Designing a minibinder against a bacterial glycosyltransferase

The target is a bacterial glycosyltransferase: MNRWNVTFETKCYEKDWRYLLQTPRLEANLRYNRFPFKEAVLYINNVNDPQEVSFYADKLVQRGVLTSYKVVDHYAQEALDFFGIDKDSFNGGYYYSISELVAIYLCRADYLLHFSSDSILAGPFEWVEQAIQKMEDDPRIRVANPTWNFSYEYAKQESIEEDERFYVGYGFSDQCYLIRTEDFRARIYNEKHPASLRYPAYGGELFEKRVDSWMRNHQYLRITYKHGSYIHRNFT

The starting minibinder is: SSSSSSSLDEDAELAGMSDLDPEDRREIRSYFRQMDRGIDEIFESDGEDDEERGARLRRVYEAYSAGVREVRERRRRRQ

In silico complex, binder last:
């Protein structure tokens, strides 16, 4: 029984929008979660021709794959103002961050599931409802994701506890996250933590680092579904 | 002890292979391209059994992972 409204969202940029929009990957990734998402939204970020990308995104809306799409630049300053973030504070991490912030700012669903454009669920499995239930039952848990790249042993080694379905531990990844929208629609993005210095300096003060700092300051946990994986691949 | 699924951590791991000679790095990129093509073929040619597609995606990734592991082991033997 699905009582929670969940928005599925992903993003694209100049090097990956054709890969995402002109193939069946996005539709497959939506289907593989085996969950009836209330909305499916594409965030168009840092593309040469937003009108062209919107044309292809609109075809996906007409076919019922997406419910809507947004051009990130149209909402960027609004989102930064809402979260109390100075654009210059990213120090080179802006384009790795702004799409995620806009998506959270605009989201009105109970939960949000994000996949980066280069991440895809490896086959169908039901995990979202079980993850939400565990997050509702344990207020320490603020993020859920599947295992990535079949690294089940590594996920187990990082965990501090586990149950039948999930490893429980510390950490945050911007590749894929299921979050409660209201937790992230808050002024949490200017916190710092010494453990977050492990991120390379050339990435700046990006979204992933800011969330990691917030979670560590509050001892918030991440759960990792242990019976299914997504594949993350990188475009050069 | 880095994050298990950070996008920057994966990029840093690949960049940390800069001590590999150009031939080893080229071989690893070849494995990336093979994985990428294999994933493309799964989505272009398979439209019916989602469970089988998941299994095929796993096999494609595992082949890539095995290739990278062999390059790294060969590098270690040269030390």
């Amino acid at each position: 029984m699905n009582r929670w409204n969940v928005t599925f969202e992903t993003k694209c940029y100049e090097k990956d929008w054709r890969y995402l929009l002109q193939t069946p990957r996005l539709e497959a990734n939506l289907r593989y979660n085996r969950f009836p998402f209330k909305e499916a939204v594409l965030y168009i970020n840092n593309v040469n021709d937003p009108q062209e990308v919107s044309f292809y995104a609109d075809k996906l809306v007409q076919r019922g794959v997406l419910t809507s799409y947004k051009v990130v630049d149209h909402y960027a300053q609004e989102a930064l103002d809402f979260f109390g973030i100075d654009k210059d504070s990213f120090n080179g991490g802006y384009y790795y961050s702004i799409s995620e912030l806009v998506a959270i700012y605009l989201c009105r669903a109970d939960y949000l599931l994000h996949f980066s454009s280069d991440s895809i669920l490896a086959g169908p499995f039901e995990w979202v409802e079980q993850a939400i239930q565990k997050m509702e039952d344990d207020p320490r848990i603020r993020v859920a994701n599947p295992t990535w790249n079949f690294s089940y042993e590594y996920a187990k080694q990082e965990s501090i506890e586990e149950d039948e379905r999930f490893y429980v531990g510390y950490g945050f990844s911007d590749q894929c996250y299921l979050i409660r929208t209201e937790d992230f629609r808050a002024r949490i993005y200017n916190e710092k933590h010494p453990a977050s210095l492990r991120y390379p300096a050339y990435g700046g003060e990006l979204f992933e680092k800011r969330v990691d700092s917030w979670m560590r300051n509050h001892q918030y946990l991440r759960i990792t579904y242990k019976h299914g994986s997504y594949i993350h691949r990188n475009f050069t | 002890s880095s994050s298990s699924s950070s996008s920057l951590d994966e990029d840093a791991e690949l960049a940390g292979m800069s001590d590999l000679d150009p031939e080893d790095r080229r071989e690893i990129r070849s494995y990336f391209r093979q994985m990428d093509r294999g994933i493309d073929e799964i989505f272009e040619s398979d439209g019916e059994d989602d469970e089988e597609r998941g299994a095929r995606l796993r096999r494609v990734y595992e082949a890539y992972s095995a290739g990278v592991r062999e390059v790294r082991e060969r590098r270690r033997r040269r030390q």

All structures and binding effects described here are computed, not measured.

D50E+L57T seems to diminish predicted affinity sharply. In the parent sequence, D50 on helix 3 forms a salt bridge with target R31, and L57 rests against target I231. The variant has no reliable binding pose to inspect, though small, polar threonine may be a poor stand-in for leucine. Both substitutions are dropped.

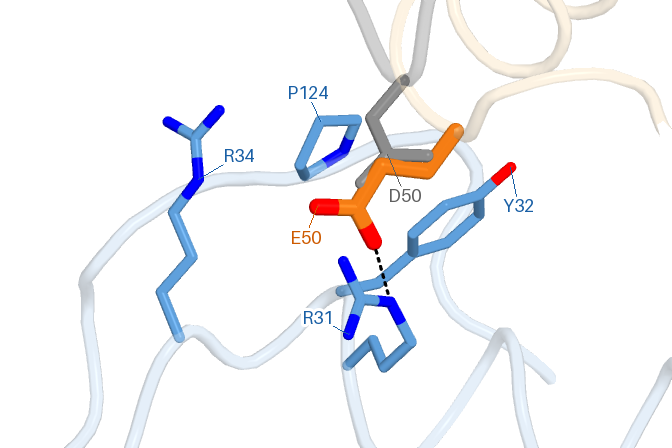
Binder D50E beside target R31, Y32, R34 and P124, with the old side chain gray, the new one orange and the target's residues blue. These views use one predicted model apiece and draw its polar contacts as dashes; only those that persist from model to model count as bonds in the text.

Binding-wise, the D11H+R53Q variant is predicted to be much improved. On helix 3, glutamine keeps the hydrogen bond to target Y32, adds packing against it, and removes a positive charge beside target R31. On helix 1, D11 only grazes target Y202, whereas H11 meets target P200 in a shifted pose. Relief of repulsion plausibly helps, but neither change is tested alone. This becomes the parent sequence.

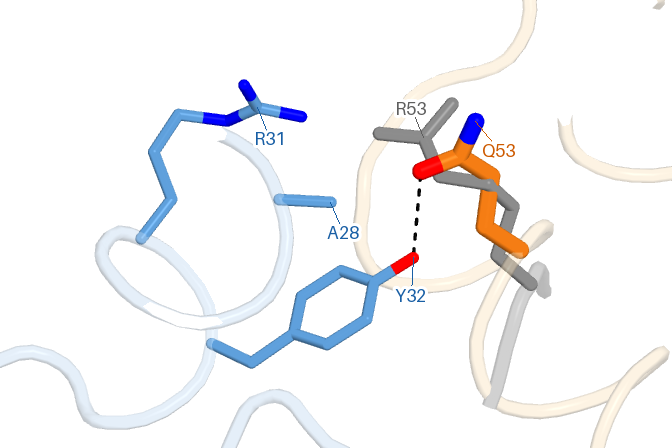
Binder R53Q with target A28, R31 and Y32.

The M17L+F43L+Y61F+Y64F variant of the binder gains predicted affinity. On helix 2, L43 still covers target P24, R25 and A28, trading I120 for Y32. On helix 3, F61 sheds a hydroxyl and stays against target N149, F150 and I231. Binder positions 17 and 64 make no lasting contact. The fit may simply be snugger, as binder F32 and M35 now reach target R233. All four substitutions join the parent sequence.

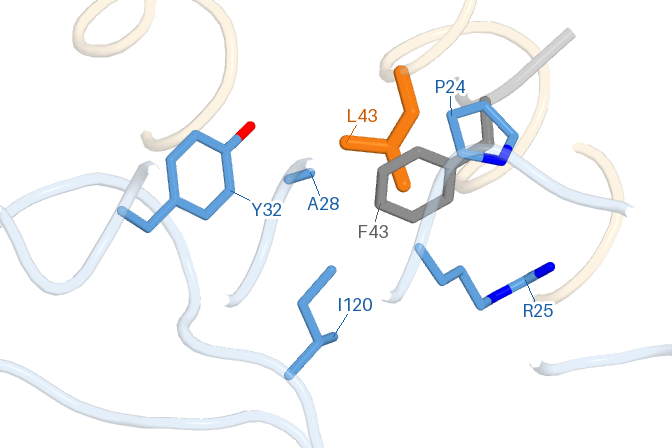
Binder F43L among target P24, R25, A28, Y32 and I120.

No real effect on affinity is expected from A12K+R72V. These positions, on helices 1 and 3, do not engage the target before or after, and the parent sequence stands.

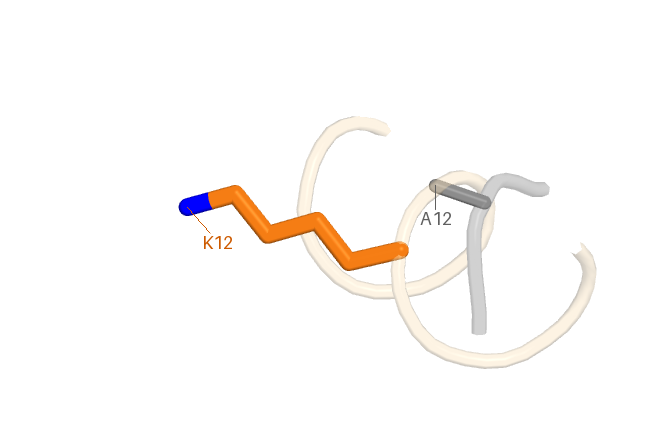
Binder A12K, with no target residue near enough to draw.

H11G+L14F+E48L+L57I seems to leave predicted affinity intact. Binder I57 keeps target A122 but loses Y32, and position 14 gives up target N234. Binder positions 11 and 48 contribute little either way. New contacts with target F235 and R25 may compensate, but the variant is not adopted.

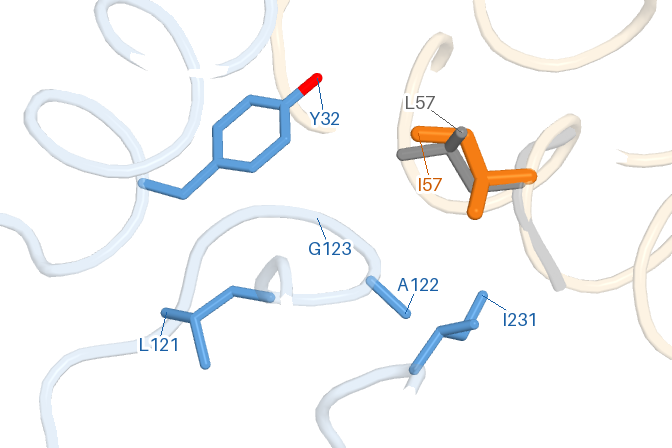
Binder L57I near target Y32, A122 and I231.

In modelled binding, the S6I+D9N+L43R+Q53E variant is severely impaired. No dependable pose emerges, and it is discarded. Arginine would push a positive charge into the patch that binder L43 fills beside target R25, while glutamate lacks the donor group of Q53, which hydrogen-bonds to target R31 and Y32. The helix 1 changes could also contribute.

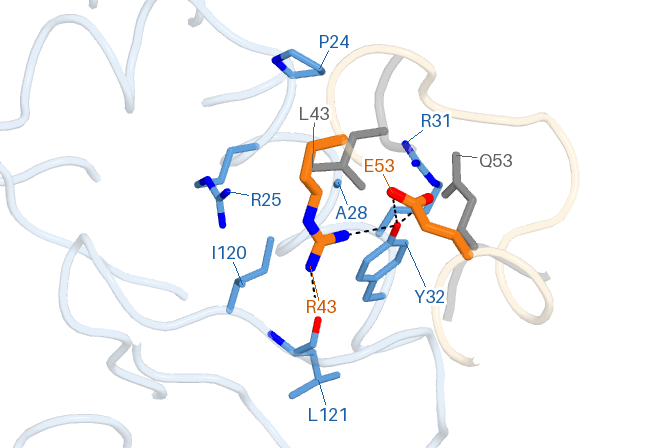
Binder L43R and Q53E with target P24, R25, A28, R31 and Y32.

The S5K+L8F+D9N+I39V variant keeps its computed affinity. Binder position 8 switches from target R198 to W148, K5 stays peripheral, and V39 still leans on target R25. Binder N9 loses packing with target Y154 but also the like charge near E158, perhaps an even trade. The parent sequence is retained.

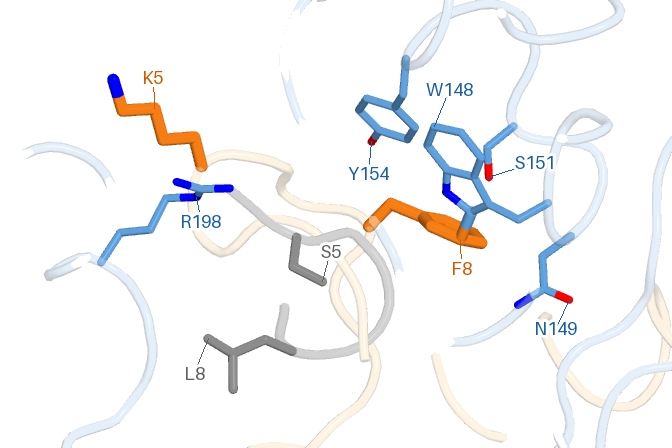
Binder L8F and S5K near target W148, Y154 and R198, with the old binder overlaid on the new pose.

The predicted effect of S6G+Q53M+L57K+F61V on affinity is strongly detrimental. The binder cannot be placed with confidence, so any explanation is tentative. Methionine cannot reproduce the hydrogen bonds of binder Q53, lysine brings charge where L57 meets target Y32 and A122, and valine removes the ring of binder F61. None is kept.

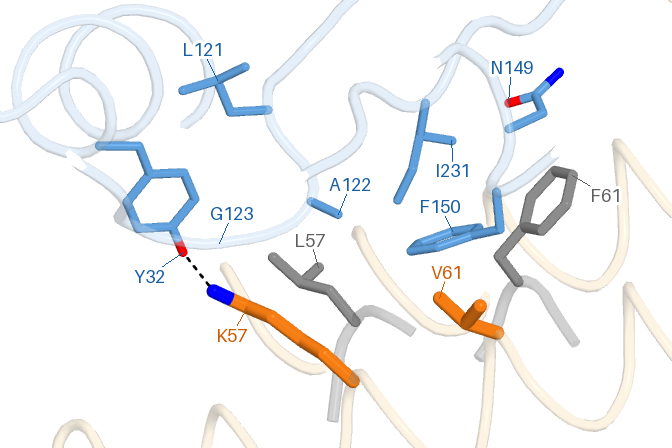
Binder L57K and F61V with target Y32, A122, N149, F150 and I231.

L8V+F32Y appears to leave modelled affinity where it is. Binder position 8 slides from target R198 to Y199, and Y32 on the binder's helix 2 lies against target R233 as phenylalanine does. Either ring seems acceptable there, and the parent sequence stays.

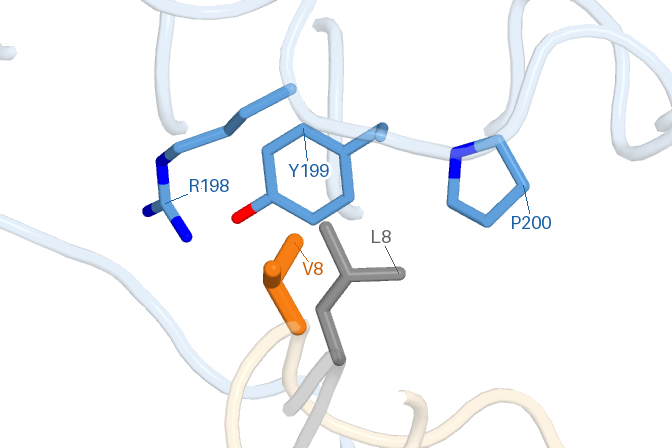
Binder L8V beside target R198, Y199 and P200.

Binding-wise, the S7N+F61S variant is predicted to be impaired. Binder position 7 only brushes the target in either form. Binder S61 still touches target F150 and I231 but no longer N149, suggesting that serine is too small for this surface. Several contacts elsewhere also slip, and the variant is set aside.

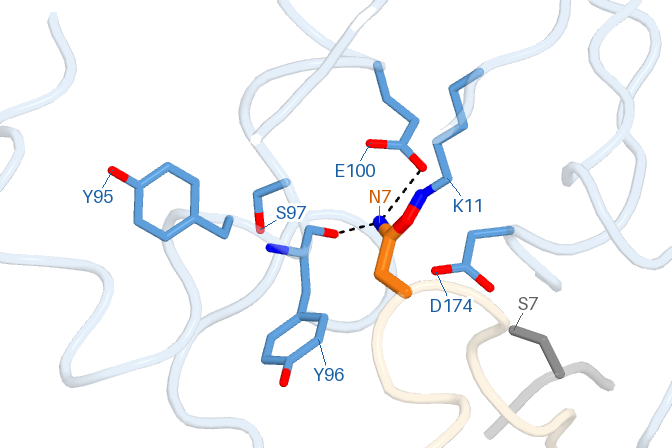
Binder S7N near target K11, Y96 and D174, with the old binder overlaid on the new pose.

The S4G+S5Q+E44A+F61V variant loses predicted affinity. Binder V61 is hydrophobic, yet it too misses target N149, so the reach of the ring probably matters. On helix 2, A44 nearly lets go of target P24, which may add to the cost. Binder loop positions 4 and 5 have little contact to lose. The parent sequence remains.

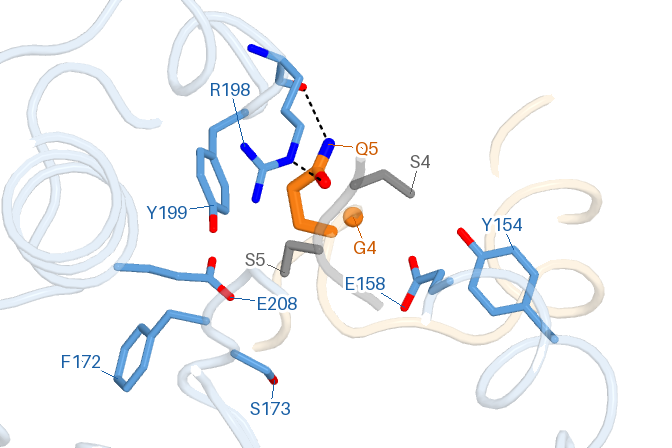
Binder S5Q and S4G with target Y154, S173, R198 and E208.

The expected effect of D9N+D36E+I39V+E44D on affinity is highly detrimental. D9N and I39V appear in an earlier neutral variant, which casts suspicion on the two acid swaps in helix 2. Binder D44 still meets target P24, and E36 still pairs with target R233. However, target R25 loses its backbone hydrogen bond with binder position 36, its salt bridge with D40 and most of its contact with position 39. Side-chain length seems to count here, and the variant is dropped.

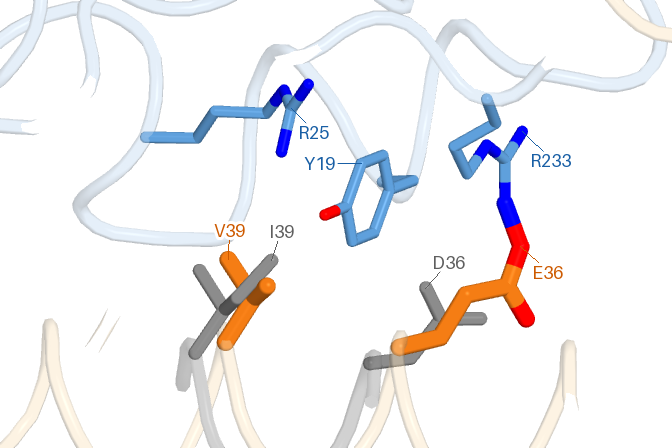
Binder D36E and I39V with target Y19, R25 and R233.

E10L+R75A seems to leave computed affinity intact. Binder L10 forfeits a hydrogen bond to target H232, apparently a dispensable one, and binder position 75 has no stable contact in either form. Neither substitution is carried forward.

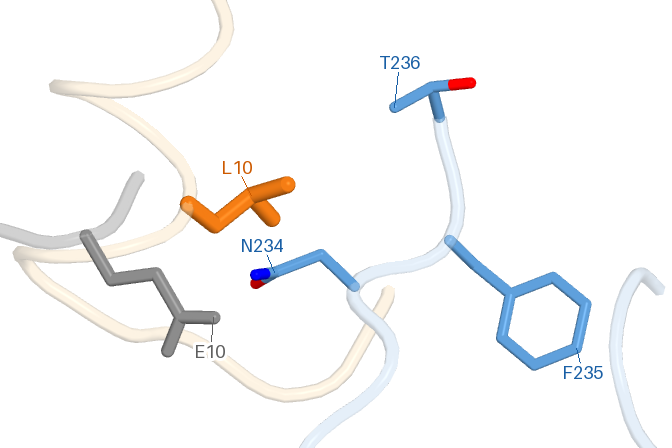
Binder E10L near target N234, F235 and T236, with the old binder overlaid on the new pose.

In predicted binding, the S7N+D9S variant is essentially unchanged. Binder N7 picks up target W148, while S9 keeps target Y154 without placing a negative charge near E158. That repulsion appears to cost little, and the parent sequence holds.

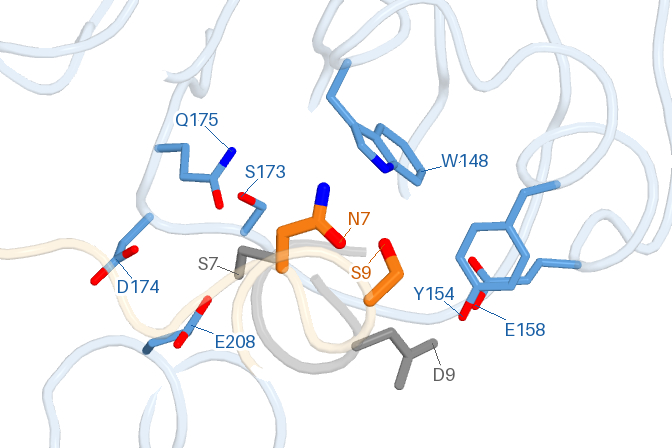
Binder S7N and D9S with target W148, Y154, E158 and Q175.

The I39K+L43K+D50E+Q53L variant loses much of its predicted affinity. It yields no trustworthy pose and is rejected. Both lysines replace hydrophobic residues lying against target R25, where repulsion is likely, and leucine cannot hydrogen-bond to target R31 and Y32 as binder Q53 does. The share due to D50E cannot be separated.

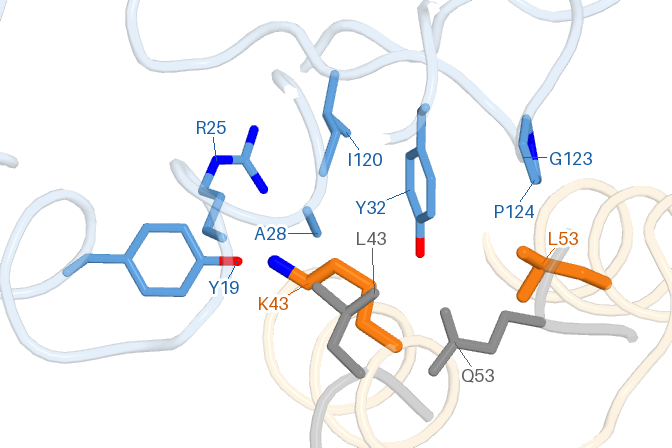
Binder L43K and Q53L with target R25, A28, Y32 and P124.

Little effect on affinity is expected from S5P+D50E. Binder P5 settles against target W148, Q175 and H232, and binder E50 forms salt bridges with target R31 and R34. Contacts lost by binder D9, E10 and Q53 may offset these gains, and the parent sequence stays. Since E50 is tolerated here, L57T looks the likelier cause of the first variant's decline.

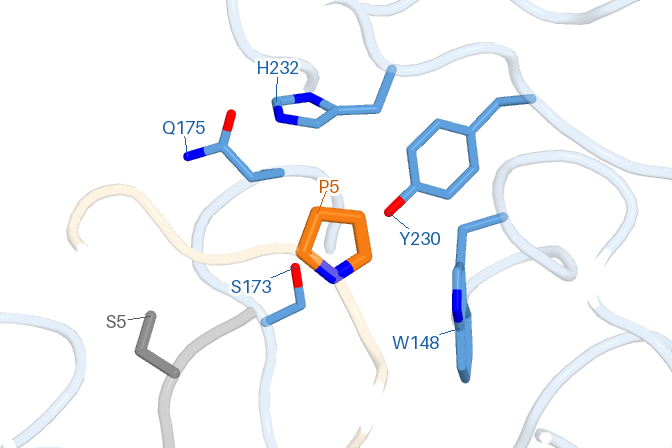
Binder S5P with target W148, S173, Q175 and H232, with the old binder overlaid on the new pose.

S4G+D36A seems to diminish modelled affinity. Binder G4 merely skims the target, while A36 gives up the salt bridge to target R233 and the backbone hydrogen bond with R25. Binder I39 and D40 also release target R25, much as in the D36E variant, suggesting that aspartate helps seat helix 2. The variant is not kept.

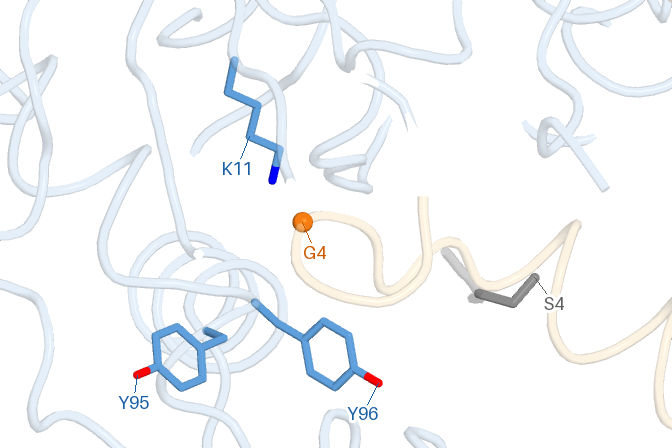
Binder S4G near target K11, Y95 and Y96, with the old binder overlaid on the new pose.

The best design overall carries D11H+M17L+F43L+R53Q+Y61F+Y64F and is predicted to bind far better than the start, with a confidently modelled interface: SSSSSSSLDEHAELAGLSDLDPEDRREIRSYFRQMDRGIDEILESDGEDDEEQGARLRRVFEAFSAGVREVRERRRRRQ

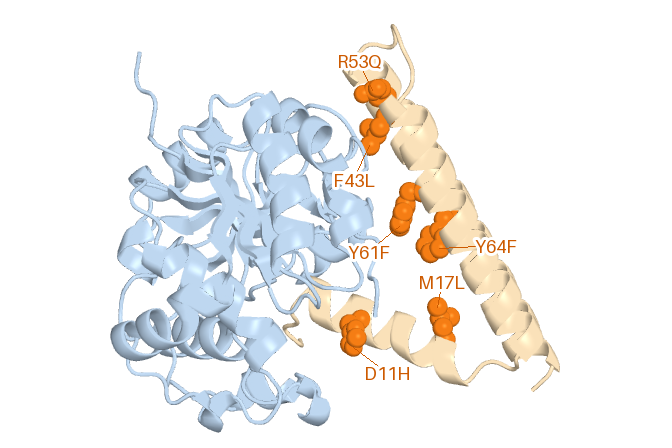
The whole final complex, with the target pale blue, the binder pale orange and side chains that differ from the start as orange spheres.

The predictions favor a binder that grips this target through helices 2 and 3, although substitutions always come in groups, so individual roles are inferred. On helix 2, they favor aspartates at 36 and 40 facing target R233 and R25, a hydrophobic side chain at binder position 39, and leucine at 43 against target P24, R25, A28 and Y32. On helix 3, they favor an acid at 50 for target R31, a neutral glutamine at 53 for target R31 and Y32, leucine or isoleucine at 57, and phenylalanine at 61 across target N149, F150 and I231.

The binder's N-terminus and helix 1 accept many changes with little predicted effect. The things to avoid are positive charge at binder positions 39, 43 and 53 beside the target's arginines, a polar or charged residue at 57, a small one at 61, and lengthening or removing the acid at 36.